Designing a minibinder against archaeal V-type ATPase subunit F

A lone tryptophan near the C-terminus stands out in the largely hydrophobic binding site on this target, subunit F of an archaeal V-type H+-transporting ATPase. The binder is an 87-residue helical protein.

Target sequence: MMKICVLGREEFCTGFRLAGITKVQEVQDQPDFSILHDPEVGILILDEDVFLELPEYRRFELENMVMPTIVVLSTRDSQENLRKMIIQSIGVDLWEKN

Starting binder: SRFSAEKAAALIETLEIIWEDLPDSGDDRKVALAAKIFYYVADMDGDEAEEEVRKFLEAGGFSEDEREIVLRALRKYLELRDYLENQ

The two are predicted to dock like this:
Amino acid sequence: MMKICVLGREEFCTGFRLAGITKVQEVQDQPDFSILHDPEVGILILDEDVFLELPEYRRFELENMVMPTIVVLSTRDSQENLRKMIIQSIGVDLWEKN
Amino acid sequence: SRFSAEKAAALIETLEIIWEDLPDSGDDRKVALAAKIFYYVADMDGDEAEEEVRKFLEAGGFSEDEREIVLRALRKYLELRDYLENQ
């Protein structure tokens, strides 16, 4: 069975713990990305607050990962930013068509 | 706007359905895309949410069978969300 893991700040993690996710890492400073090497992890849900504080080379690395699948989410994000993330995942040229 | 425990629970439940039901379970990119789409529509009216999800699934290369699987999960998500928010 695929595992869903969560890395995030306290408030982000609390929501997922209440939903029953046990593999939750609360991040204060820098995340411990050793979880990315666990072959049972299929999806990593990553708090955008943590993602944006990472060095640029790390952000690029995560954006290009295939396994685990990285899903960056935000409790504070606007609908516009969420929409942009989806369009980037699809492919900007497919979405625009013009 | 805050991500609530109710929306987190609904999101997790729908991801588990999609993971189990998508053909050849190895297409993790479609699972991740569906997760982002559900998070995007989490606060939308149910009819609006279905319309938006359908558009994204078509643009995202989901086959007709895959789209139906995801839309069924969305409807369960919306029912659970509405139930939890109104209790």

All structures here, and all calls on whether a mutation strengthens, weakens or maintains binding, come from computation and not from measurement. Each design is built on and compared with the baseline, the best design so far. Mutations are always in the binder, and target residues are marked as such.

1. I37V, Y39E and K55R. I37 rests against target I86, Y39 covers target L73 and L82 and hydrogen-bonds to the target S74 backbone, and K55 grazes target W95. The predicted effect is strongly negative. No reliable binding mode emerges, possibly because glutamate brings a charge between leucines.

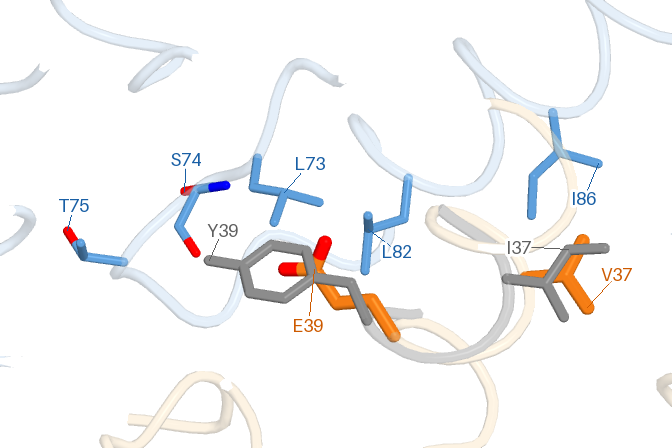
Y39E and I37V near target L73, S74, L82 and I86, with old side chains gray, new ones orange and target residues blue. The close-ups each come from a single predicted structure, whose polar contacts are dashed; the discussion ignores those that don't recur across predictions.

2. L15M, A35S and Y40L. L15 touches target I4, A35 touches target V71, and Y40 lies along target Q79, L82, R83 and I86. The calculation heavily disfavors this set and cannot place the binder with confidence. Losing the broad ring at 40 is one plausible cause.

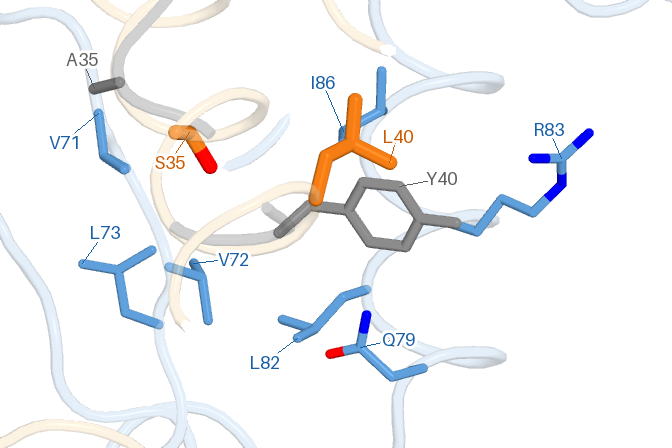
Y40L and A35S, overlaid on the earlier pose, near target V71, Q79, L82 and I86.

3. A8R, L33I and Y39F. A8 meets target F16, L33 meets target I90, and Y39 contacts target L73, S74 and L82. The predicted effect is positive, and all three mutations enter the baseline. The binder shifts: R8 lies over target G15 and F16 and hydrogen-bonds to the target F12 backbone, I33 touches target S89 and I90, and F39 settles among target I45, V71 and L73. That nonpolar patch probably suits a ring without a hydroxyl, though the credit cannot be divided.

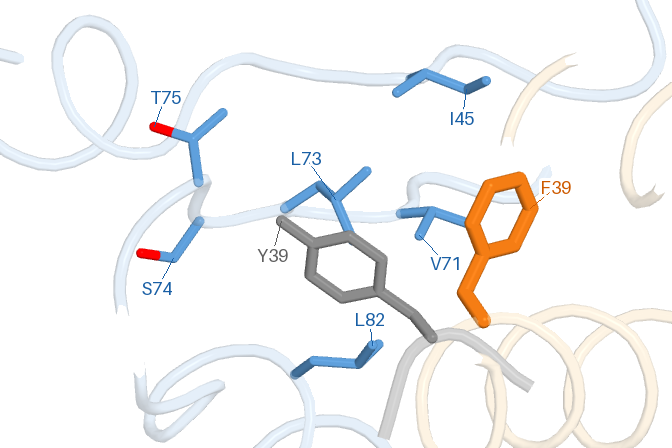
Y39F near target I45, V71, L73 and L82.

4. F39L, Y40R and F56M. F39 occupies that patch, Y40 now hydrogen-bonds to target W95 while touching target Q79, L82 and I86, and F56 leans on target L94 and W95. This design is strongly disfavored. No dependable complex is predicted, perhaps because removing three aromatic rings gives up too much packing.

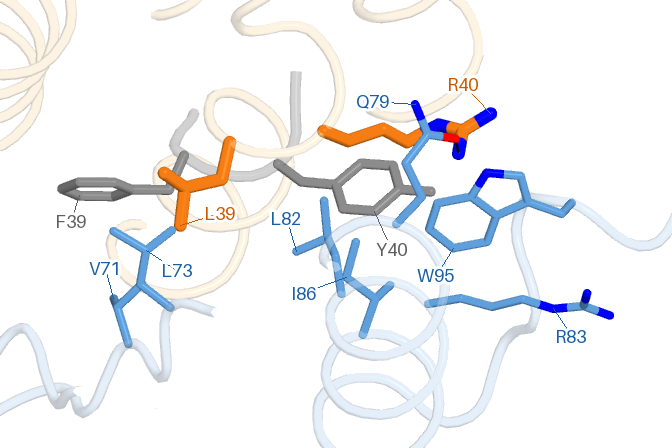
Y40R and F39L near target V71, L73, I86 and W95.

5. R2D, F3I and Y40W. In the binder's N-terminal loop, R2 brushes target T75, R76 and D77, and F3 touches target L73, while Y40 on helix 2 bonds to target W95. The effect is predicted to be sharply negative, leaving the pose uncertain. Tryptophan may be too bulky, and aspartate could repel target D77.

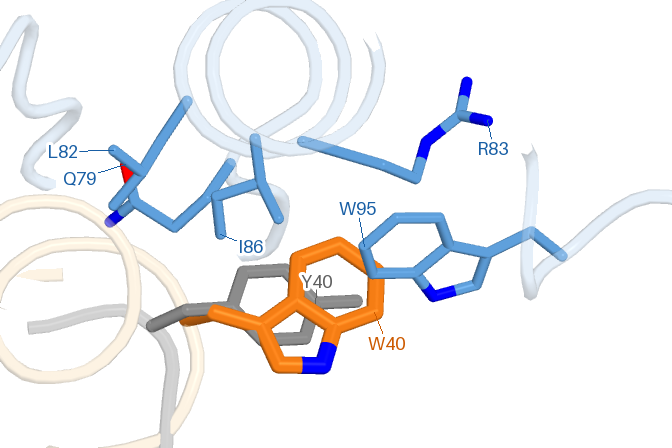
Y40W, overlaid on the earlier pose, near target Q79, L82, I86 and W95.

6. E16I and W19Q. On binder helix 1, E16 only skims target M2, whereas W19 spreads across target M2, G42, I43 and M67. The calculation strongly disfavors the pair and finds no convincing pose. A polar glutamine probably cannot replace the indole's wide hydrophobic face.

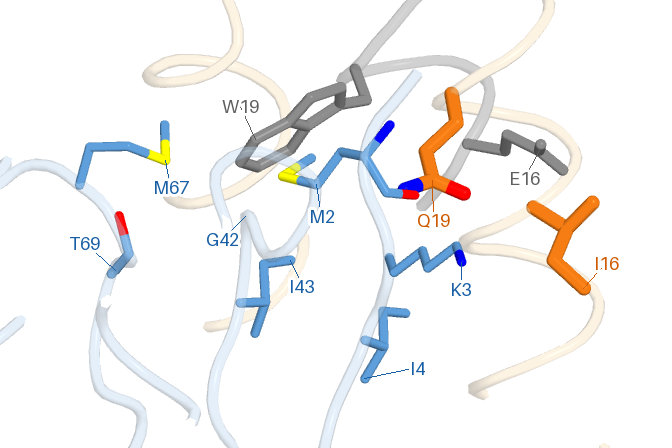
W19Q and E16I near target M2, G42, I43 and M67.

7. W19F and F56I. W19 covers target M2, G42, I43 and M67, and F56 meets target L94 and W95. The predicted effect is about neutral, so the baseline stays. F19 keeps those partners except target M67, I56 keeps its predecessor's, and binder E52 gains a hydrogen bond to target W95. Smaller hydrophobes seem adequate, although opposing effects could be cancelling.

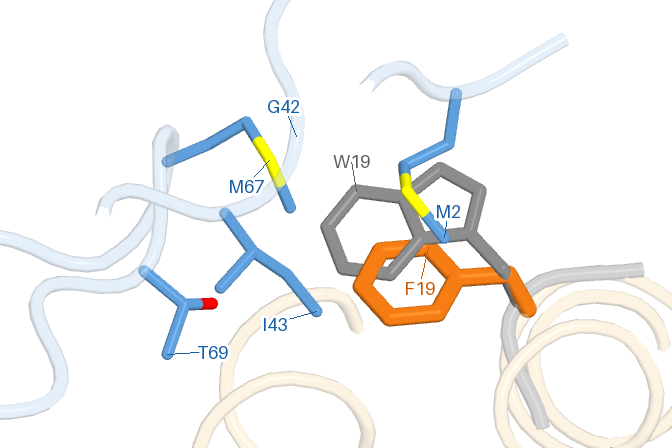
W19F near target M2, G42, I43 and M67.

8. F56W and A59M. Both old residues, on binder helix 3, touch target L94, and F56 also reaches target W95. The prediction is strongly negative. There is no trustworthy structure to inspect, but enlarging neighboring side chains together may crowd the target's tail.

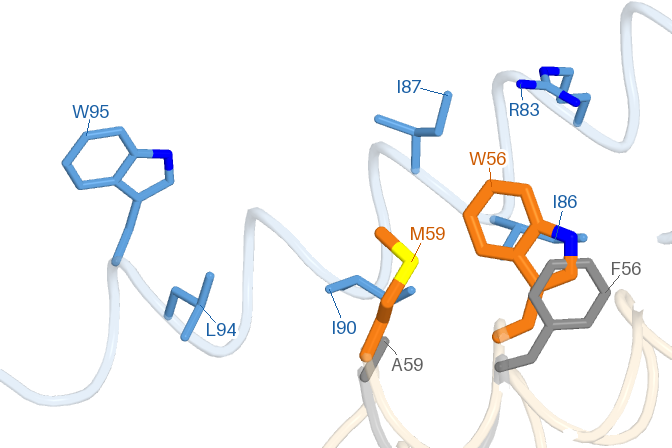
F56W and A59M near target I86, I90, L94 and W95.

9. W19L, F39W and Y40H. W19 spans the surface around target M2 and I43, F39 sits on target I45, V71 and L73, and Y40 links the target's L82–I86 stretch to its W95. The calculation disfavors this by a wide margin. In a shifted pose, L19 retains only target I43, W39 moves to target L73 and L82, and H40 touches target R83 and I86 with no bond to target W95. All three appear to fit less well.

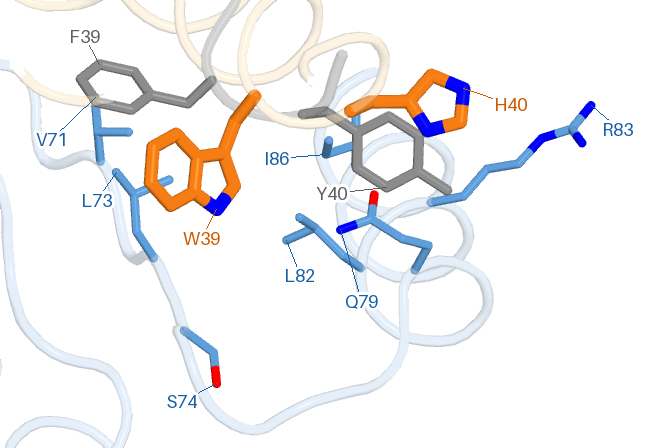
Y40H and F39W near target L73, L82, R83 and I86.

10. R8D, D28L and Y40S. R8 bonds to the target F12 backbone, D28 touches target M67, and Y40 nestles among target Q79, L82, I86 and W95. A large negative effect is predicted, with no settled binding mode. Aspartate cannot donate arginine's hydrogen bond and serine cannot fill tyrosine's space, so both may contribute.

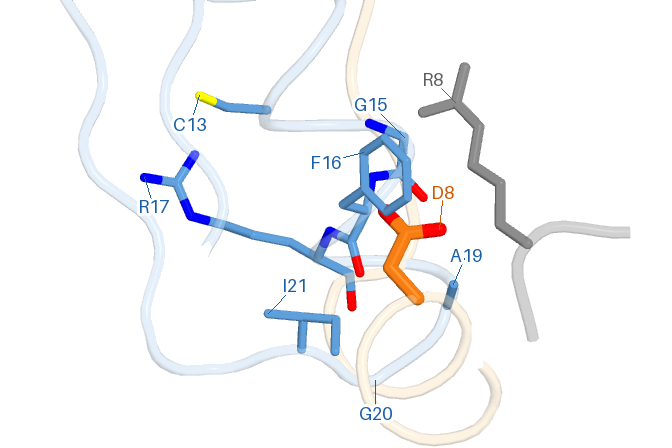
R8D, overlaid on the earlier pose, near target G15, F16 and A19.

11. R8H and K36I. R8 bonds to the target F12 backbone, while K36 runs past target T69, L82, M85 and I86 and hydrogen-bonds to target S89. The pair is disfavored. The pose shifts, with H8 on target G15 and F16 and I36 on target L73, M85 and I86. Neither keeps its hydrogen bond, suggesting that long side chains with donor tips are useful here.

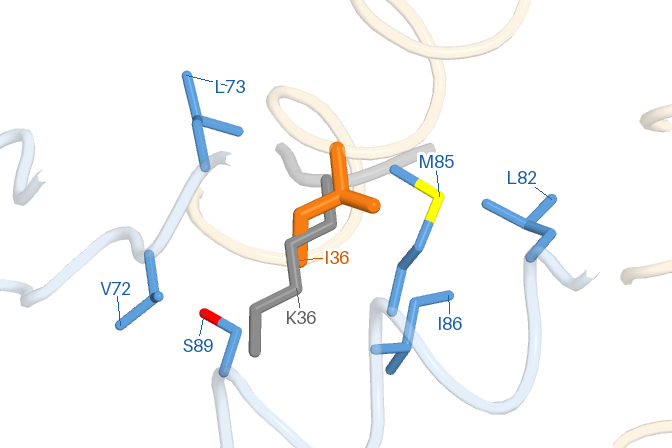
K36I near target L73, M85, I86 and S89, with the old binder overlaid on the new pose.

12. F3D, I12F and W19M. F3 contacts target L73, I12 fits among target I4, A19 and I21, and W19 covers the area around target M2 and I43. The predicted effect is severely negative, and the binder's placement becomes unreliable. Crowding at 12, a charge at 3 or the missing ring at 19 could each be responsible.

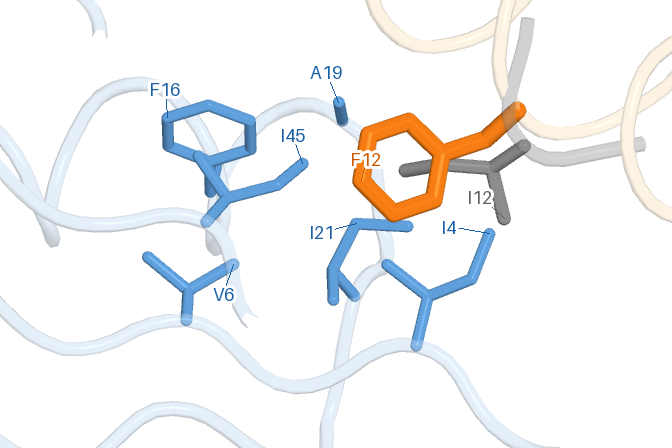
I12F near target I4, F16, A19 and I21.

13. A32S and F56I. A32 touches target V66 and T69, and F56 touches target L94 and W95. The calculation favors this design, which becomes the baseline. Both positions keep their partners, S32 adds a hydrogen bond to target T69, and binder E52 again bonds to target W95. Comparison with design 7 hints that serine helps, but W19F could have masked a benefit from F56I there.

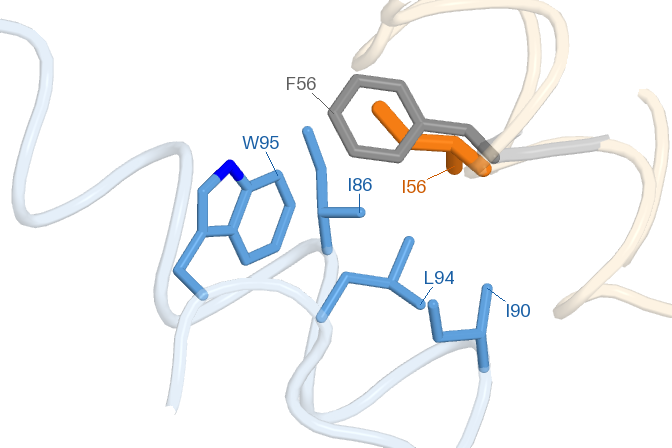
F56I near target I86, I90, L94 and W95.

14. A9G and I33L. A9 lightly contacts target A19, and I33 rests on target S89 and I90. Here the predicted effect is negative. L33 trades target S89 for target I86, and binder R8 and R29 lose hydrogen bonds to the target backbone. Glycine may loosen helix 1, or leucine's different branching may disturb the fit.

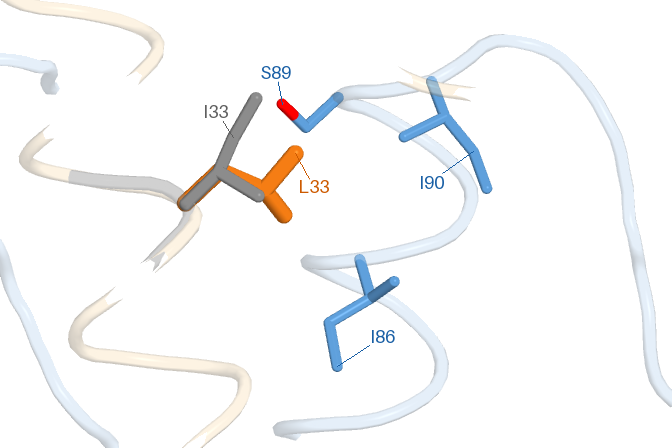
I33L near target I86, S89 and I90.

15. D24E and K55A. D24 sits in a loop with no consistent target partner, and K55 just reaches target L94. The predicted effect is positive, and both mutations are carried forward. Their own contacts are unchanged, although binder S1 gains a hydrogen bond to the target T75 backbone. The local contacts do not explain the gain.

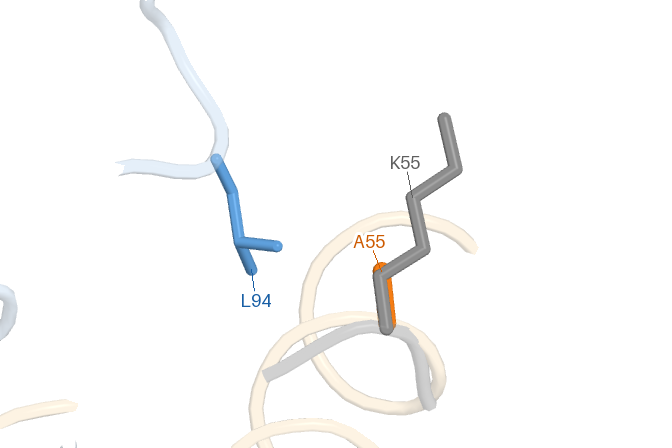
K55A beside target L94.

16. I12L, W19F and Y40F. I12 touches target I4 and I21, W19 touches target M2 and I43, and Y40 bonds to target W95. The calculation disfavors the combination. Packing at these positions is kept or extended, but F40 lacks the hydrogen bond, and the binder's N-terminus lets go of target T75. Those losses may outweigh the added packing.

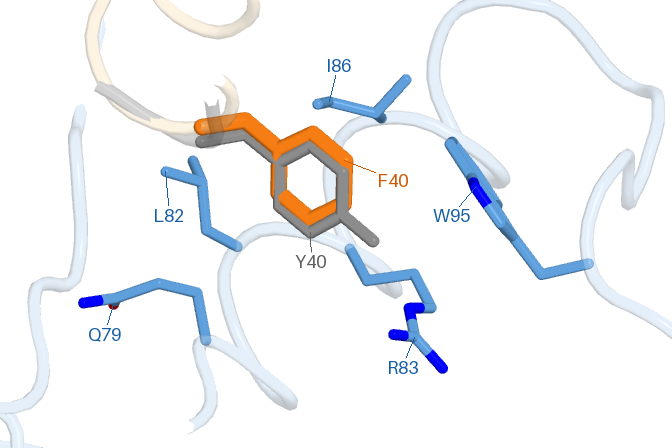
Y40F near target Q79, L82, R83, I86 and W95.

17. E20N and A59K. E20 has no lasting contact with the target, and A59 sits against target L94. The predicted effect is strongly negative. K59 only grazes target I90, V92 and L94, and the binder's N-terminal hydrogen bonds to target T75 disappear. A long, charged side chain probably suits this greasy corner poorly.

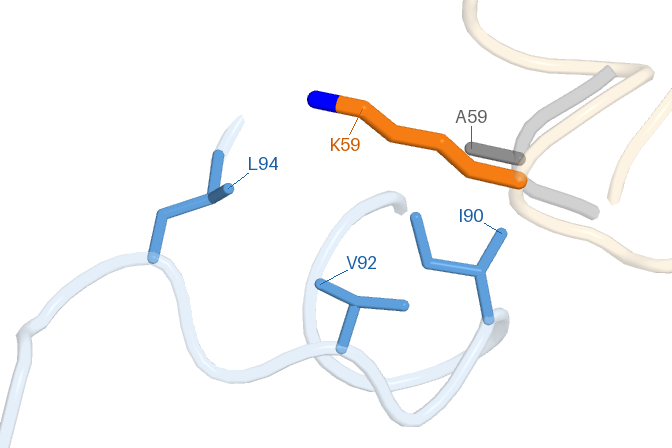
A59K near target I90, V92 and L94.

The best overall is design 15, which carries A8R, D24E, A32S, L33I, Y39F, K55A and F56I. The calculation strongly favors it over the start and models its interface with confidence.

Final binder: SRFSAEKRAALIETLEIIWEDLPESGDDRKVSIAAKIFFYVADMDGDEAEEEVRAILEAGGFSEDEREIVLRALRKYLELRDYLENQ

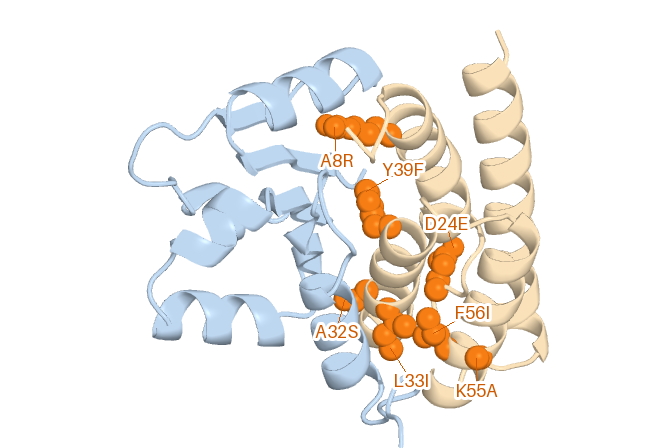
The final complex, with the target pale blue, the binder pale orange and side chains that differ from the start as orange spheres.

So what does this target want? The predictions favor a snug hydrophobic center with hydrogen bonds around it, though every design changes several residues, so individual preferences are inferences. On binder helix 2, they favor phenylalanine at 39 for target I45, V71 and L73, and tyrosine at 40 to cover the target helix and bond to its W95. Serine at 32 and lysine at 36 supply hydrogen bonds to target T69 and S89, with isoleucine at 33 against target I90.

On helix 1, they favor arginine at 8 for the target backbone, isoleucine at 12 and an aromatic ring at 19. On helix 3, modest nonpolar residues suit the target's tail: isoleucine at 56 and alanine at 59. The disfavored designs suggest avoiding charges against the nonpolar patches (binder positions 3, 39 and 59), oversized rings at 12, 39 and 56, and replacement of binder Y40, which fares worse in every combination tried.